The starting design was a 92-residue minibinder that set its sheet and the neighbouring helices against a PD-(D/E)XK endonuclease-like domain-containing protein from Actinomycetota.

Target sequence: MTSAVYQTPVTLSPSRISNFRTCPLQFRFASIEKLPQPPQIHLVKGNFVHRVLELLLGNEPEHRTVEAARQAFDKTRAEYEPSARFKALGLSPDASEAFFKDSRELVNGYYRMENPRNAKIIGLELRLDSDFGKFKLGGIIDRLEYNEKNELVVSDYKTGKVPDARFGANKMDNMHIYASLCLRERGELPKRLRLMYLKSSTPIEVEVTPESNAACESAAIETFDQIDASCQSGQFATKKSGLCNFCAYKQWCPEFGGDDSLAKIEAPNIYPTFERD

Starting design: SAVFKATDPKGLKRSFLIDGDDLQYSVDGPDDTAKLKSAAIDFAASKGLKIPMKDPTIVELFLFFSNYLDEEEALELVEAIAKRFDATLEEE

The binder's strands covered target Gly242, Leu243, Asn245 and Phe246, while binder Ala2, Phe4, Ile18, Glu71 and Leu75 gathered around Phe167 in a target loop. Helix 2 and a nearby loop met a further patch that included target Ile41, Ser92, Ala95 and Asp102. Nothing was measured in the lab: every structure and outcome was computed. Each design was built on the best so far, the incumbent, and compared with it.

## Design 1: Leu63Val

Binder Leu63, in helix 2, lay against target Ile41 and Leu91. Shortening it to valine was predicted to be neutral, and the start remained the incumbent. Valine reached only Ile41, suggesting that the Leu91 contact mattered little.

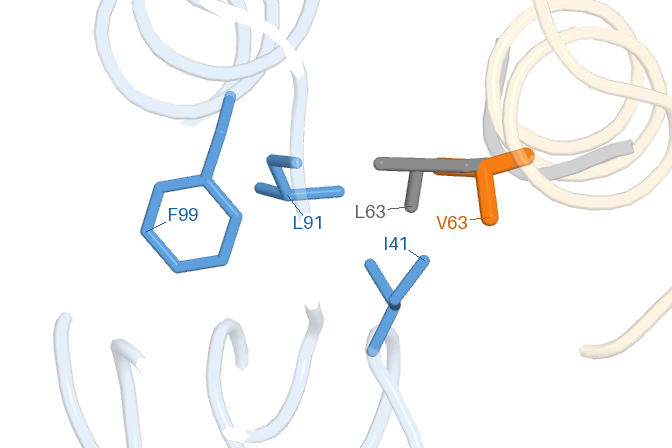
Leu63Val, with the old side chain in gray, the new one in orange, and target Ile41, Leu91 and Phe99 in blue. Each close-up shows one of several predicted models, with close polar atoms joined by dashes; the text counts only contacts that most of the models share.

## Design 2: Lys54Ser

Lys54, in a binder loop, only grazed target Asp94. With serine there, the design ranked about the same and was not kept. Serine made the same marginal contact, so the lysine's charge was probably doing little.

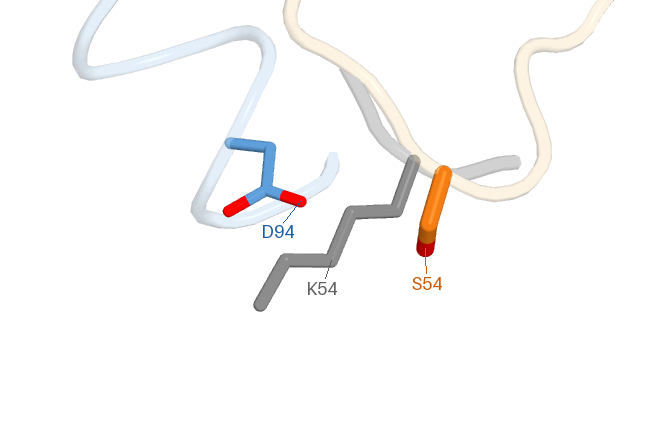
Lys54Ser beside target Asp94.

## Design 3: Glu92Thr

The binder's terminal Glu92 rested on target Gly242 and hydrogen-bonded to its backbone. Threonine was predicted to be tolerated, without displacing the incumbent. It lost the bond and most of the contact, as a possibly mobile chain end might well afford.

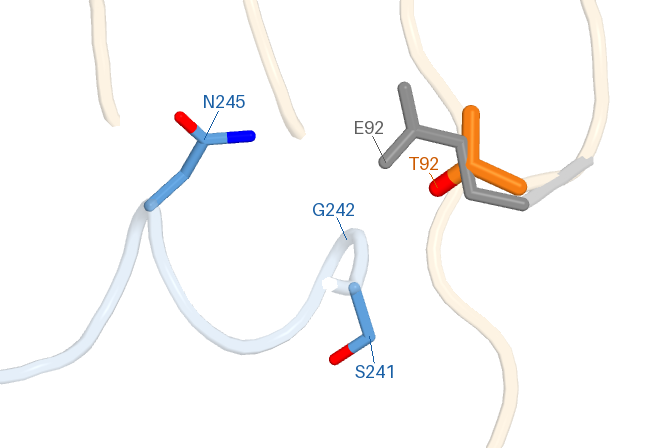
Glu92Thr near target Ser241, Gly242 and Asn245.

## Design 4: Glu60His

From helix 2, Glu60 hydrogen-bonded to the side chain and backbone of target Ser92 and touched Ala95. Histidine left the ranking essentially unchanged, so glutamate stayed. The Ala95 contact survived, but the Ser92 bonds went, as did one between binder Asp22 and target His42. Apparently none of these bonds was essential.

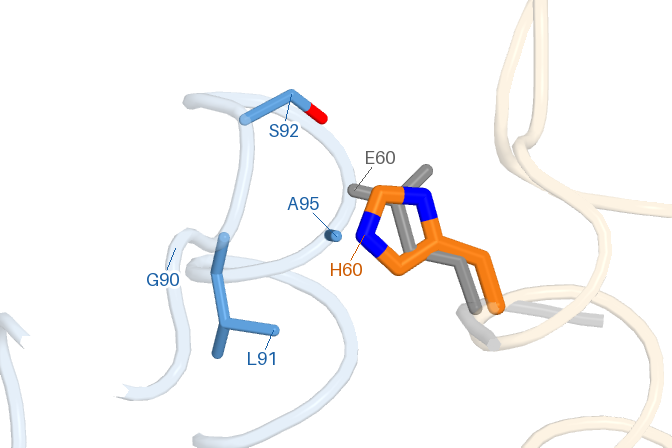
Glu60His with target Gly90, Leu91, Ser92 and Ala95.

## Design 5: Asp22Asn

Asp22, in strand 3, sat against target His42 and hydrogen-bonded to it. Exchanging the acid for its amide ranked far higher, making this the incumbent. Asn22 kept both interactions, and neighbouring binder Asp21 now touched and hydrogen-bonded to target Thr159. Removing a charge from this acidic stretch may have let Asp21 settle, or made position 22 cheaper to bury.

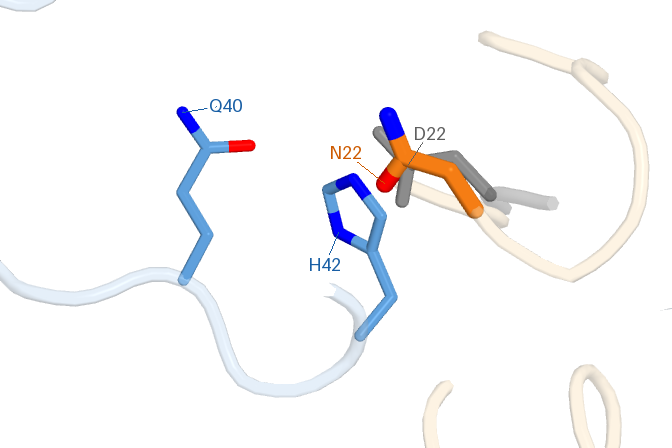
Asp22Asn beside target Gln40 and His42.

## Design 6: Ser1Pro + Leu63Ser

Binder Ser1 shared a backbone hydrogen bond with target Phe167, and Leu63 still met target Ile41 and Leu91. Together, the mutations were predicted to be beneficial, and both were carried forward. Pro1 lost the bond and brushed target Phe167, Ala169 and Leu243, while Ser63 retained only Ile41. These contacts do not explain the gain, and neither mutation was tested alone.

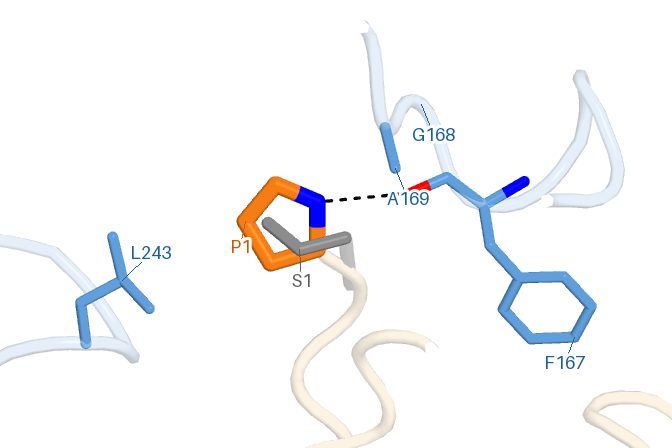
Ser1Pro with target Phe167, Gly168, Ala169 and Leu243.

## Design 7: Leu17Tyr

In strand 2, Leu17 leaned on target Phe246. The tyrosine design was predicted to bind far more weakly and was dropped. Tyr17 reached target Leu243 as well as Phe246, and binder Leu69 gained a backbone hydrogen bond to target Lys161. Despite these additions, a larger ring with a polar hydroxyl probably fitted this hydrophobic patch poorly.

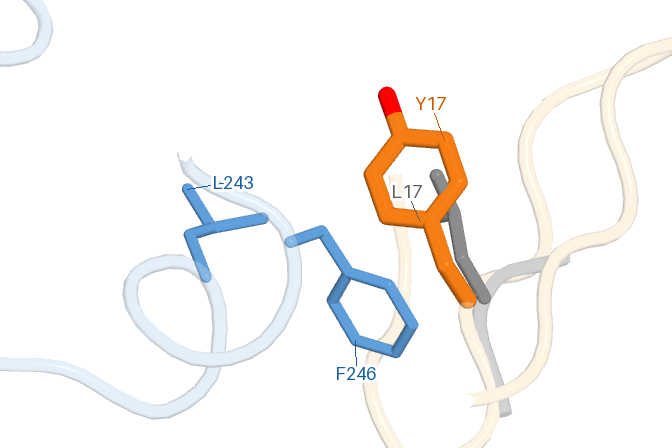
Leu17Tyr against target Leu243 and Phe246.

## Design 8: Met53Lys

Met53 extended from a binder loop across target Asp94 and Ala95. Lysine ranked far worse, and methionine was retained. Rather than pairing with Asp94, Lys53 merely skimmed target Ser92. Binder Lys54 lost its backbone bond to Asp94, and Asp21 lost its hold on target Thr159. The site seems to need nonpolar packing more than a countercharge.

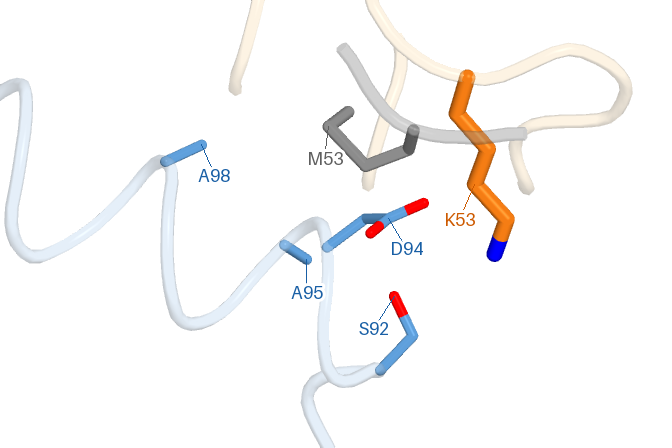
Met53Lys with target Ser92, Asp94, Ala95 and Ala98.

## Design 9: Glu71Lys

Glu71, in helix 3, hydrogen-bonded to the backbone of target Asp164 and flanked Phe167. Reversing its charge was predicted to be severely damaging, so the incumbent stood. Lys71 formed a salt bridge with Asp164, and binder Ser66 and Leu69 gained backbone bonds to target Lys161. However, binder Ala2, Phe4 and Ile18 all came away from Phe167, a loss that probably outweighed the new polar contacts.

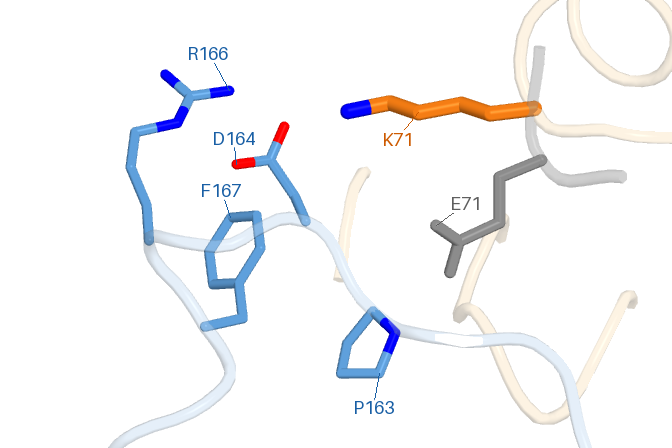
Glu71Lys with target Pro163, Asp164, Arg166 and Phe167.

## Design 10: Tyr68Glu

Tyr68, in helix 2, made only glancing contact with target Asp102 and Glu105. Glutamate was predicted to be advantageous and joined the incumbent. It lay close to both acids, which would ordinarily be unfavorable, while its backbone hydrogen-bonded to target Lys161. That bond may have helped, but similar bonds appeared in designs that ranked lower, so the cause remained uncertain.

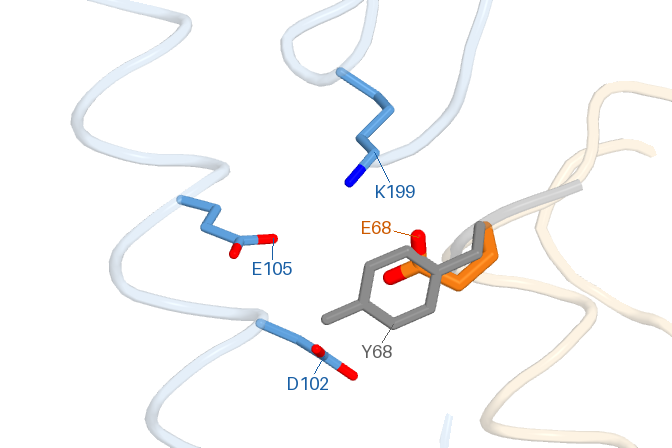
Tyr68Glu near target Asp102, Glu105 and Lys199.

## Design 11: Glu73Tyr

Glu73, in helix 3, was just within reach of target Lys161. With tyrosine, the design ranked lower and was set aside. Tyr73 found no stable partner, and hydrogen bonds from binder Asp21, Lys54 and Glu68 to target Thr159, Asp94 and Lys161, respectively, disappeared. The glutamate may have helped position the binder through loose attraction to the lysine.

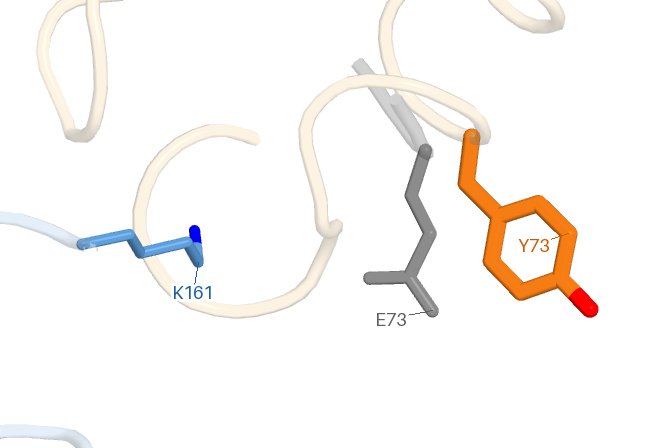
Glu73Tyr near target Lys161.

## Design 12: Tyr25Val

Tyr25, in strand 3, lightly touched target Phe246. The predicted effect of valine was neutral, leaving the incumbent in place. The light contact persisted, while binder Asn22 lost its hydrogen bond to target His42, again suggesting that this bond was dispensable.

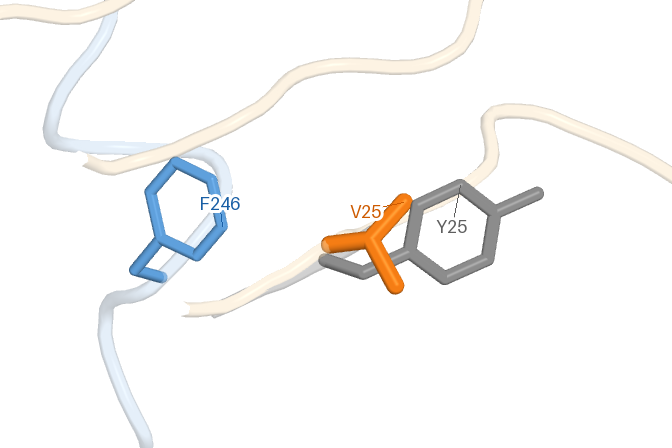
Tyr25Val beside target Phe246.

## Design 13: Pro52His

Binder loop residue Pro52 skirted target Asp94 and Ala98. Histidine ranked about level with it and was not adopted. His52 made similarly faint contact with target Asp94 and Lys101, consistent with a peripheral position.

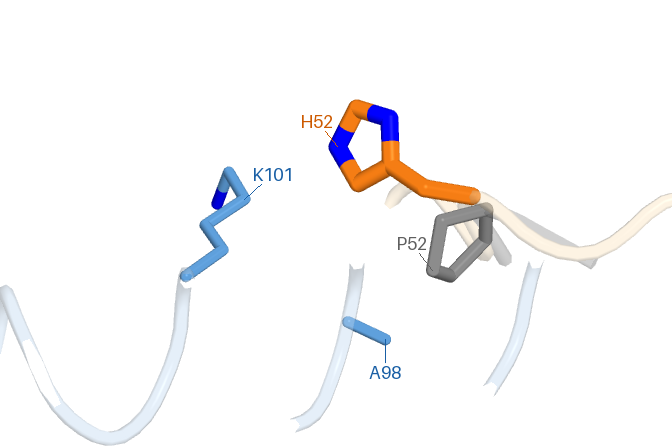
Pro52His near target Ala98 and Lys101.

## Design 14: Glu71Ala

Alanine removed the carboxylate with which binder Glu71 held the backbone of target Asp164, beside Phe167. The mutation was predicted to be deleterious and was discarded. Ala71 still touched Phe167, but the Asp164 bond was gone, along with links from binder Pro1, Asp21 and Glu68 to target Leu243, Thr159 and Lys161, respectively. New backbone bonds to Lys161 and a salt bridge from binder Glu91 to target Arg166 apparently could not compensate.

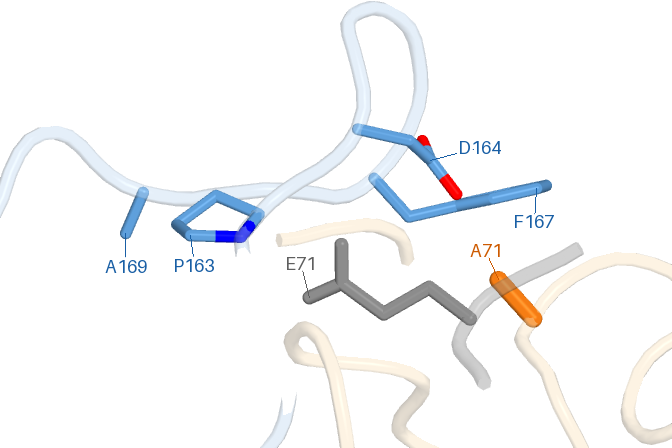
Glu71Ala with target Pro163, Asp164, Phe167 and Ala169.

## Design 15: Glu71Ile + Glu73Asp

Two helix 3 residues changed together: Glu71, which engaged target Asp164 and Phe167, and Glu73, at the fringe of target Lys161. The pair ranked worse, and the incumbent held. Ile71 touched Asp164 and Phe167 without the hydrogen bond, Asp73 had no lasting contact, and polar contacts elsewhere were reshuffled. The two effects cannot be separated, although every replacement of Glu71 lost its bond to the Asp164 backbone and ranked lower.

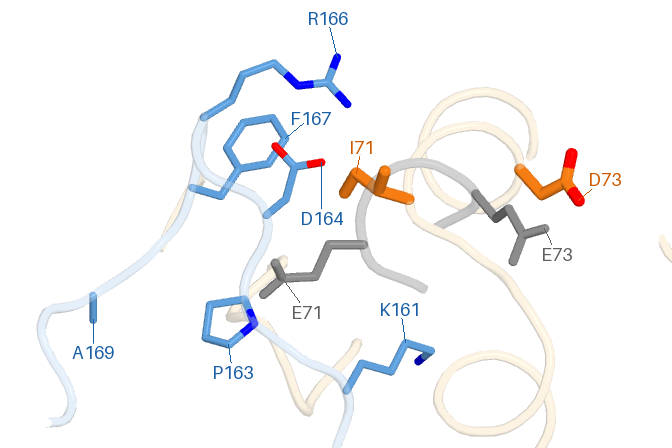
Glu71Ile + Glu73Asp with target residues including Lys161, Asp164, Arg166 and Phe167.

## What this target wants

The best overall was design 10, which carried Ser1Pro + Asp22Asn + Leu63Ser + Tyr68Glu. It ranked far higher than the start, and its interface was predicted with confidence.

Final design: PAVFKATDPKGLKRSFLIDGDNLQYSVDGPDDTAKLKSAAIDFAASKGLKIPMKDPTIVELFSFFSNELDEEEALELVEAIAKRFDATLEEE

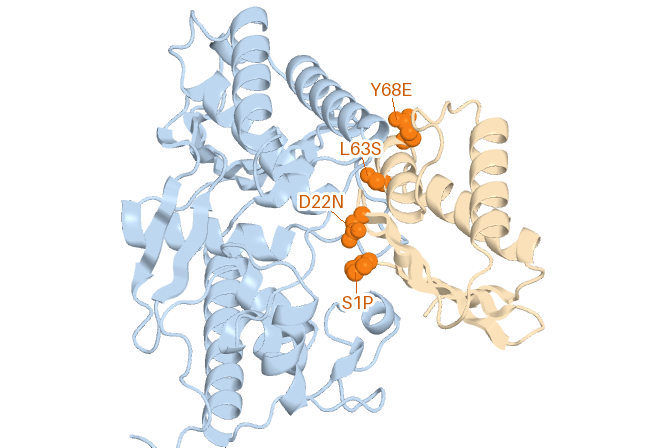
The final complex, with the target in pale blue, the binder in pale orange, and side chains that differ from the start as orange spheres.

The predictions favor close packing around two target phenylalanines. Binder Ala2, Phe4, Ile18 and Leu75 gave Phe167 nonpolar surroundings, with Glu71 apparently securing that loop through the Asp164 backbone. Binder Val3 and Leu17 covered Phe246, with the small polar Ser15 and Ser26 bonding to adjacent target Asn245. Elsewhere, the predictions favor methionine at binder position 53 against target Asp94 and Ala95, neutral asparagine at 22 beside target His42, and glutamates at 68 and 73. Pro1 and Ser63 were supported only as a pair.

Binder positions 25, 52, 54, 60, 63 and 92 tolerated the substitutions tried. The predictions argue against tyrosine at 17 or 73, lysine at 53, and replacing Glu71, especially with a lysine that gains a salt bridge at the expense of the packing around Phe167.